# Editing a minibinder against a HicA family toxin

The target is a type II toxin-antitoxin system HicA family toxin from Acetobacteraceae.

Target sequence: MKRRFRKGAREVILYAEALGYTCSITGHNTLRFCHPSVPKPVFGSAQTGDPRGLKNLRAELRRALAS

Starting binder: DDDDIYSIQTVRASSGNTFAIGRLEKDPNIIIVADTDGNTARSKLKGNIILVFDKKSNKWVRIEISDKDGEITDVKVIEEIQ

Folding the sequences together gives this model.
Amino acid sequence: MKRRFRKGAREVILYAEALGYTCSITGHNTLRFCHPSVPKPVFGSAQTGDPRGLKNLRAELRRALAS
Amino acid sequence: DDDDIYSIQTVRASSGNTFAIGRLEKDPNIIIVADTDGNTARSKLKGNIILVFDKKSNKWVRIEISDKDGEITDVKVIEEIQ
């Protein structure tokens, strides 16, 4: 199955996948990131263009792994 | 923009760095790459090979991509070059 991810989300999705997360879309604009070492999913927006939001999501993904 | 990616796969280099790669929908010869530090790059396929710079080892990495019906089925590091 081909999963398509828009430019605004594609880099954070690849970053998460590099860290070992699996990304899925839940609802219209929500990304869910699951990792076997992270007890709760991390959520982000599929449509964010805001650099602060993307930076915060990347930091959250990394923090959850360090826990 | 309309530069969506698809067919995401990951590969680990001997440095311990992991690369996630995705194929660009509008030009399947372009691969978008990210690593565990958030570095991103665009790499153009030459045949079935892309070159990616590995900042953890300070080496270029040749990655061989296998596909079927447009979907990437396997990725592997075949060479690491200074």

All structures and binding outcomes here are computed predictions, not measurements.

Step 1. Problem: Is predicted binding lower or higher after the binder edits E25N+A34L? Solution: Lower, so the starting design remains the incumbent, the best so far. Before the edits, loop residue E25 forms a salt bridge with target R4, and A34 on strand 3 rests against target L14. The variant cannot be placed reliably, and either edit could be responsible.

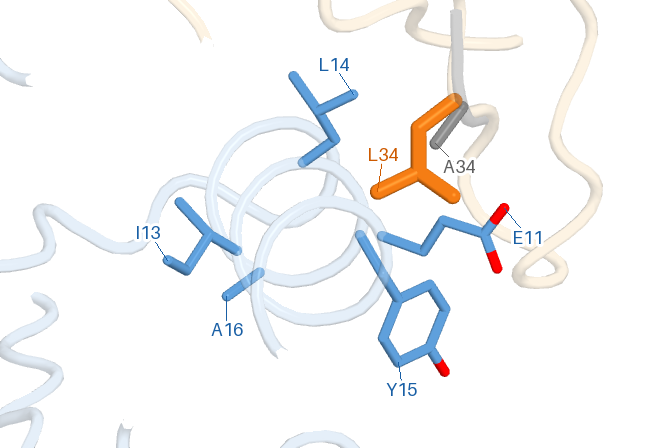
A34L near target E11, L14 and Y15, with the old side chain gray, the new one orange and target residues blue. The close-ups each come from a single predicted structure, whose polar contacts are dashed; a bond that most other predictions lack is treated as absent in the text.

Step 2. Problem: Does modelled binding survive A34L alone intact? Solution: No, it weakens. Even with E25 retained, no dependable complex emerges. Leucine probably fits poorly where alanine meets target L14.

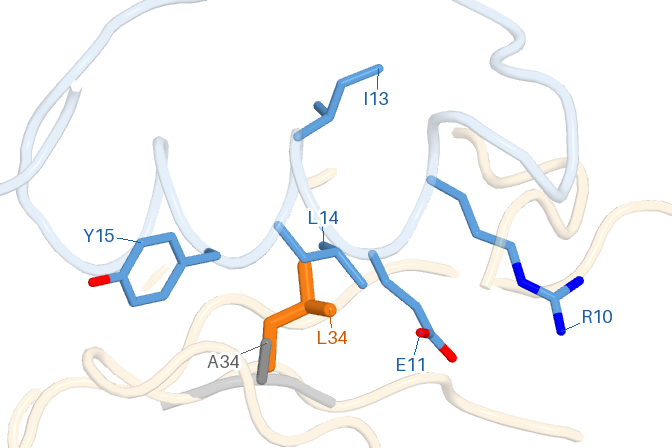
A34L near target R10, E11, L14 and Y15.

Step 3. Problem: Is predicted binding impaired by D1S+S7R+E25W? Solution: Yes, impaired. Binder loop residues D1 and E25 originally form salt bridges with target K7 and R4, while S7 on strand 1 grazes target R3. The new contacts are uncertain, but removing two acids and adding an arginine plausibly suits this basic patch badly.

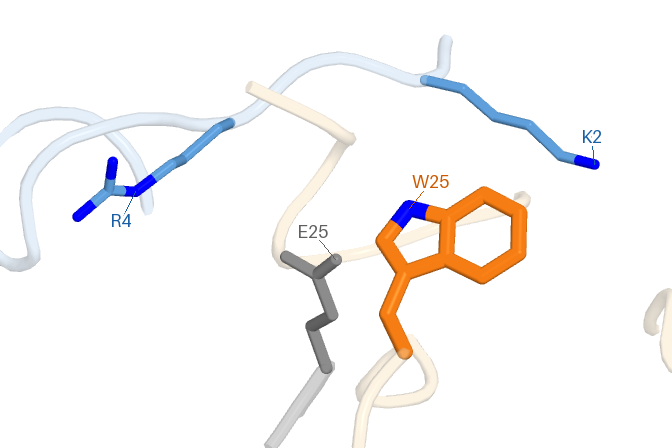
E25W with target K2 and R4.

Step 4. Problem: Would S7T+I8L+E71L be expected to bind less well than the incumbent? Solution: Yes, less well. On the incumbent's strand 1, S7 brushes target R3 and I8 lies against target F5, L14 and E17; E71 on strand 7 meets target K2. The variant has no trustworthy placement, so contacts cannot explain the loss.

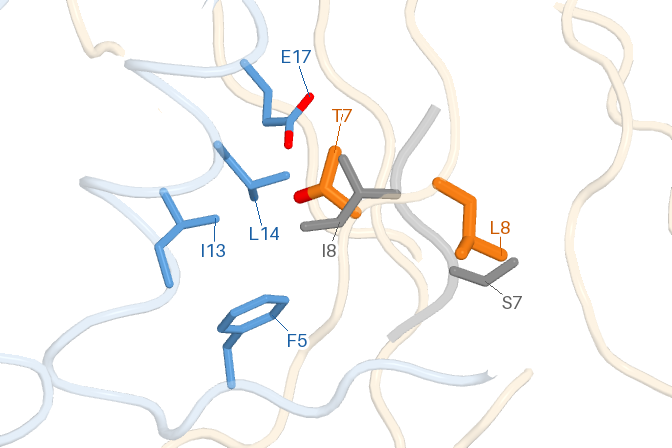
S7T+I8L with target F5, I13, L14 and E17.

Step 5. Problem: Is the T40K variant predicted to bind worse? Solution: Yes, worse. T40 on binder strand 4 touches target E11. Lysine might pair with that acid, yet no convincing complex results. Its length, or repulsion from neighbouring target R10, may outweigh the attraction.

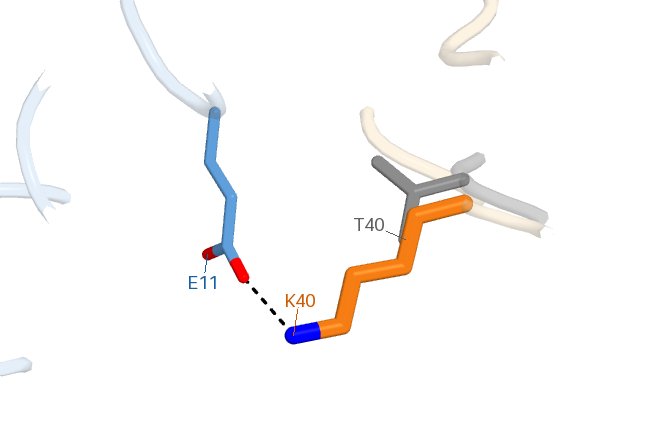
T40K with target E11.

Step 6. Problem: Is computed binding lower or higher after Y6L+A34V+E71K? Solution: Much higher, and this variant becomes the incumbent. Binder V34 keeps alanine's contact with target L14 and adds Y15, suggesting that a compact branched side chain fits this helix surface. Binder positions 6 and 71 both let go of target K2. The binder's N-terminal loop also shifts: D3 replaces I5 in the backbone hydrogen bond with target F5, and the backbone of D1 bonds to target R10. No single edit can be credited.

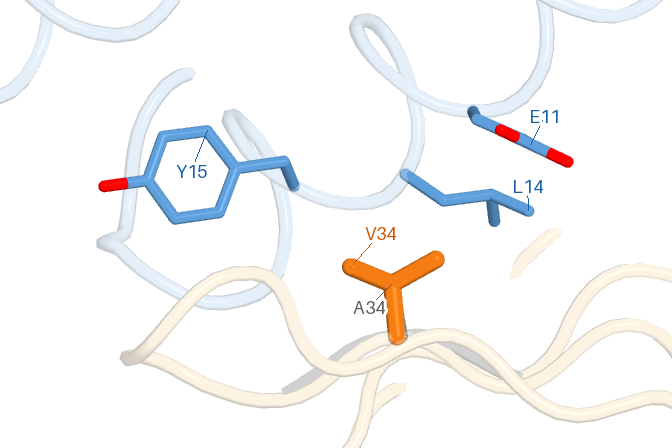
A34V with target E11, L14 and Y15.

Step 7. Problem: Does predicted binding survive V34Y intact? Solution: No, it weakens sharply. Valine nestles against target L14 and Y15, whereas the tyrosine variant finds no reliable position. Together with A34L, this suggests limited room at binder position 34.

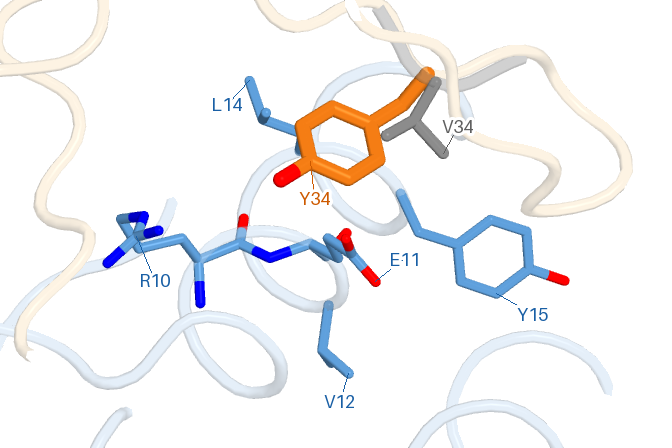
V34Y near target R10, E11, L14 and Y15.

Step 8. Problem: Is modelled binding impaired by D1N+K26E? Solution: Yes, severely. Binder loop residue K26 sits near the like charge of target R4, while E26 only skims target K7. Binder position 1 loses its backbone hydrogen bond to target R10, and D3 releases target F5 and R10. Loosening the N-terminal loop probably outweighs any relief from repulsion.

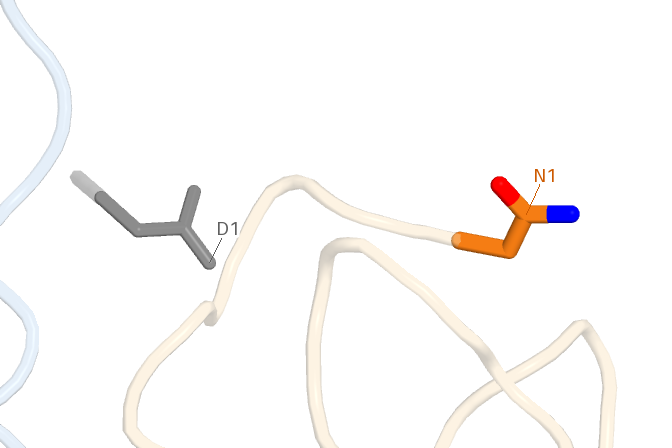
Close-up of D1N on the binder.

Step 9. Problem: Would D3N+E25S be expected to bind less well than the incumbent? Solution: Yes, less well. Binder position 3 loses its backbone bond with target F5 and its contact with R10, and position 25 loses salt bridges to target K2 and R4. New contacts, from binder D4 to target R4 and F5 and from binder L24 to target R10, apparently do not make up for two missing acids.

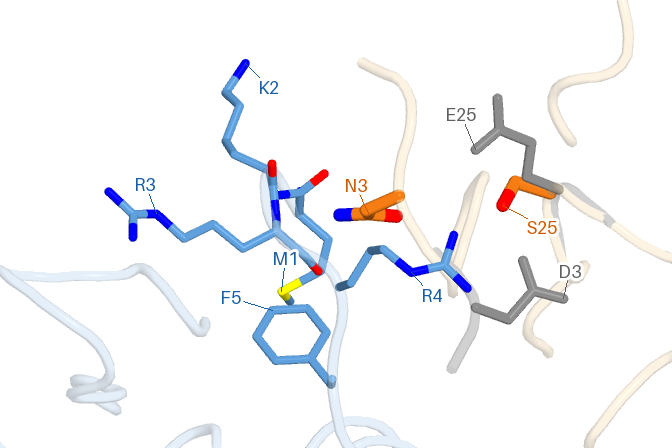
D3N+E25S with target K2, R3, R4 and F5.

Step 10. Problem: Is D4S+V34Q+D37N predicted to bind worse? Solution: Yes, far worse. In the incumbent, D4 touches target K2 and R3, V34 meets target L14 and Y15, and loop residue D37 forms a salt bridge with target R62. The variant's placement is unresolved. Lost charge and a longer, polar side chain at a hydrophobic contact are both plausible causes.

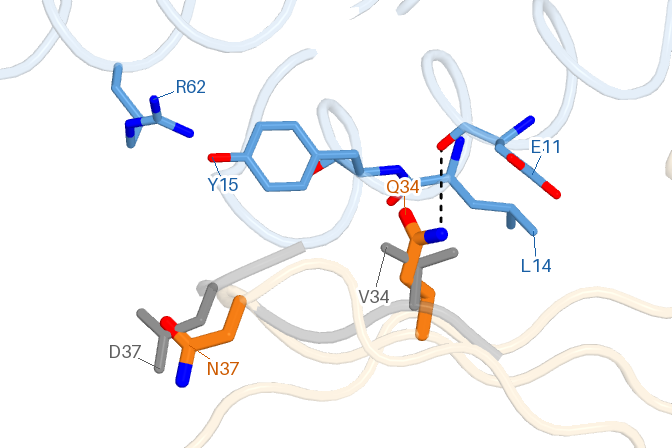
V34Q+D37N with target E11, L14, Y15 and R62.

Step 11. Problem: Is computed binding lower or higher after D2N+I5V+T40M? Solution: Much lower. Binder M40 still touches target E11, but position 2 leaves target R4 and position 5 leaves target R10 and I13. Binder D1 and D3 also lose their backbone bonds to the target, while binder L6 and L24 now meet target R10. This points to a dislodged N-terminal loop, without singling out an edit.

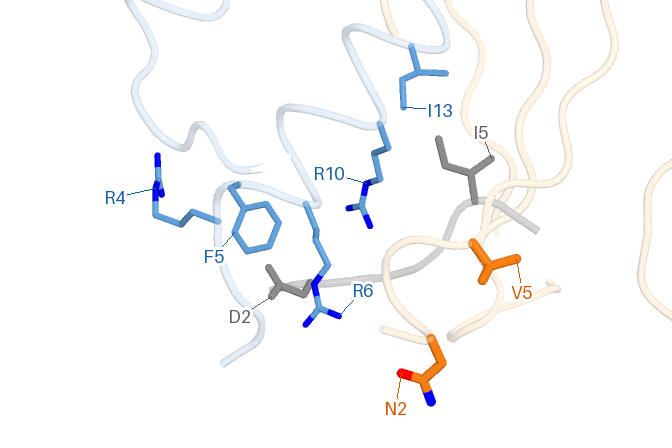
D2N+I5V with target R4, F5, R10 and I13.

Step 12. Problem: Does modelled binding survive T18V+A20G+T36Q intact? Solution: No, it weakens greatly. On the incumbent's strand 2, T18 touches target A18, and A20 meets target L14, E17 and A18. Binder loop residue T36 lies against target A18 and L19, with its backbone bonded to target R62. No credible complex is found after the edits. Glycine removes a packing methyl group and can destabilize a strand, though the other edits may contribute.

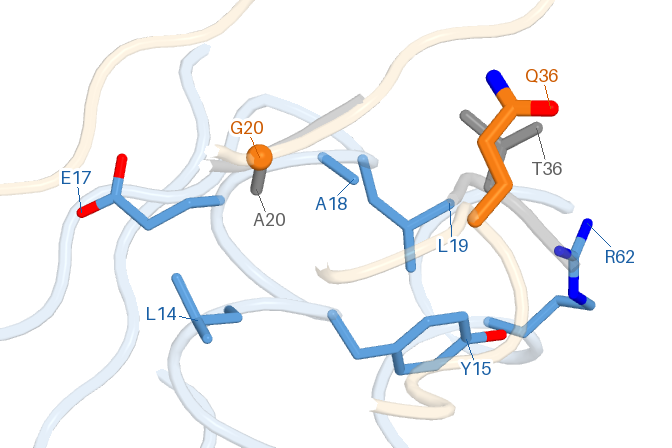
A20G+T36Q with target L14, E17, A18, L19 and R62.

Step 13. Problem: Is predicted binding impaired by T36W? Solution: Yes, heavily. The binder no longer has a well-defined position on the target. The indole ring is probably too bulky for the space threonine occupies beside target A18, L19 and R62.

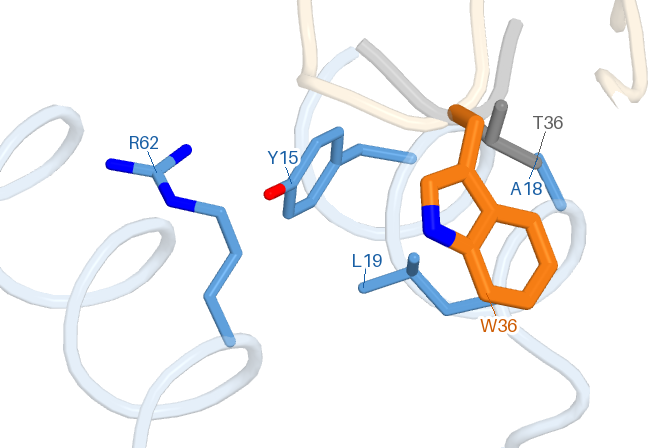
T36W with target Y15, A18, L19 and R62.

Step 14. Problem: Would I32L+T40V be expected to bind less well than the incumbent? Solution: No, better, and both edits are carried forward. On binder strand 3, I32 touches only target L14, while L32 also reaches target R10 and E11. Binder V40 keeps the contact with target E11, with a methyl replacing threonine's hydroxyl. Either edit may improve packing against the carbon stems of these charged side chains.

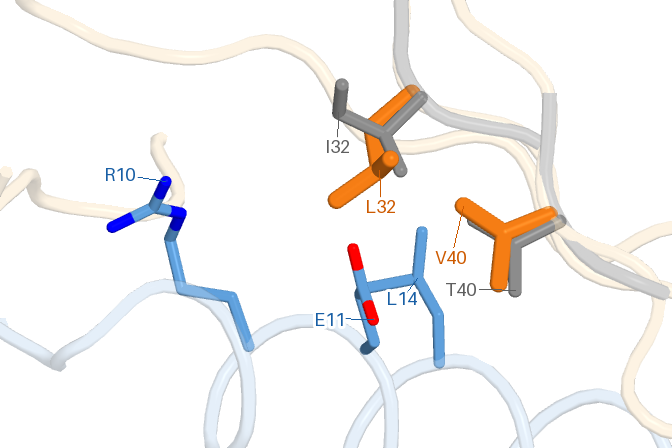
I32L+T40V with target R10, E11 and L14.

Step 15. Problem: Is the T36I variant predicted to bind worse? Solution: No, about equally, and the incumbent keeps T36. Isoleucine gives up the packing with target A18 and L19 but retains the backbone hydrogen bond to target R62. That bond may matter more than the side-chain contacts.

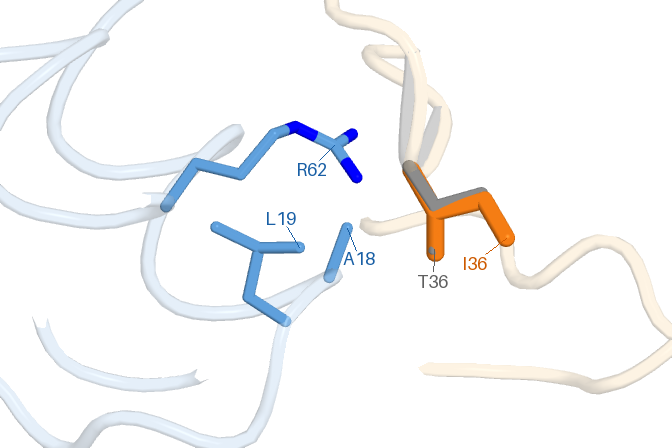
T36I with target A18, L19 and R62.

Step 16. Problem: Is computed binding lower or higher after D4E? Solution: Higher, so the edit is kept. This binder loop residue switches from target K2 to R3, while binder L32 loses touch with target E11. Glutamate keeps the negative charge, and its extra reach may suit the basic target N-terminus, although it shows no salt bridge.

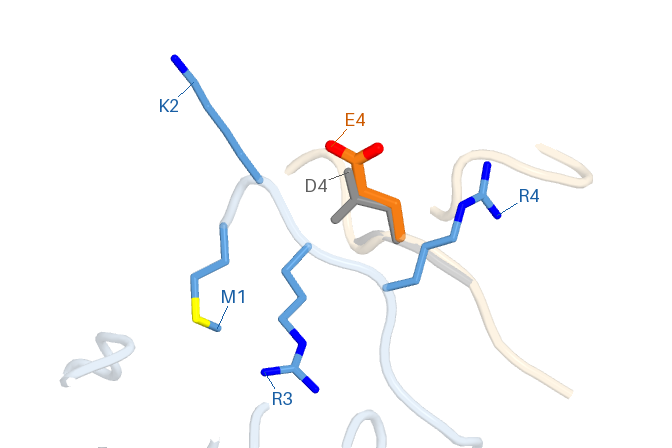
D4E with target M1, K2, R3 and R4.

The best design overall carries D4E+Y6L+I32L+A34V+T40V+E71K. Its interface is confidently modelled, and it is predicted to bind far better than the start.

Final binder: DDDEILSIQTVRASSGNTFAIGRLEKDPNIILVVDTDGNVARSKLKGNIILVFDKKSNKWVRIEISDKDGKITDVKVIEEIQ

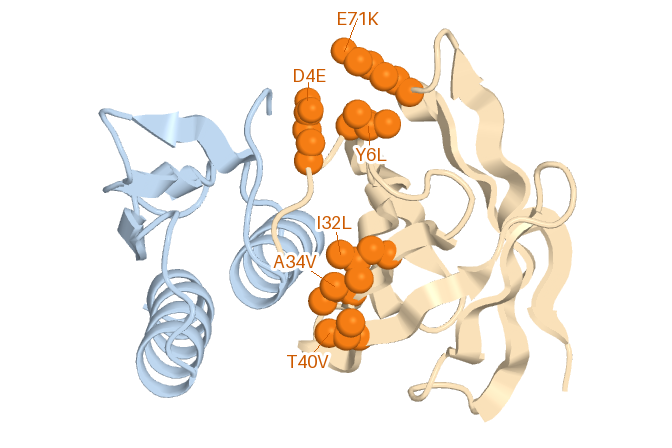
The whole final complex, with the target pale blue, the binder pale orange and side chains that differ from the start as orange spheres.

The predictions favor a compact, mostly hydrophobic sheet face against the target helix, with binder I8, A20, L32 and V34 gathered around target L14. Position 34 appears to need a small side chain: valine features in the best design, while leucine and tyrosine each weaken predicted binding. Opposite target E11, binder position 40 accepts threonine or valine, but lysine is disfavored.

At one edge, the models favor binder D37 paired with target R62, and a modest β-branched residue at position 36 whose backbone bonds to the same arginine; tryptophan there is best avoided. At the other, they favor acids at binder positions 1 to 4 and 25 facing the target's basic N-terminal region, with glutamate at 4, the D3 backbone bonded to target F5, and I5 against target R10 and I13. Every variant that neutralizes one of these acids is predicted to bind less well, although each also carries other edits.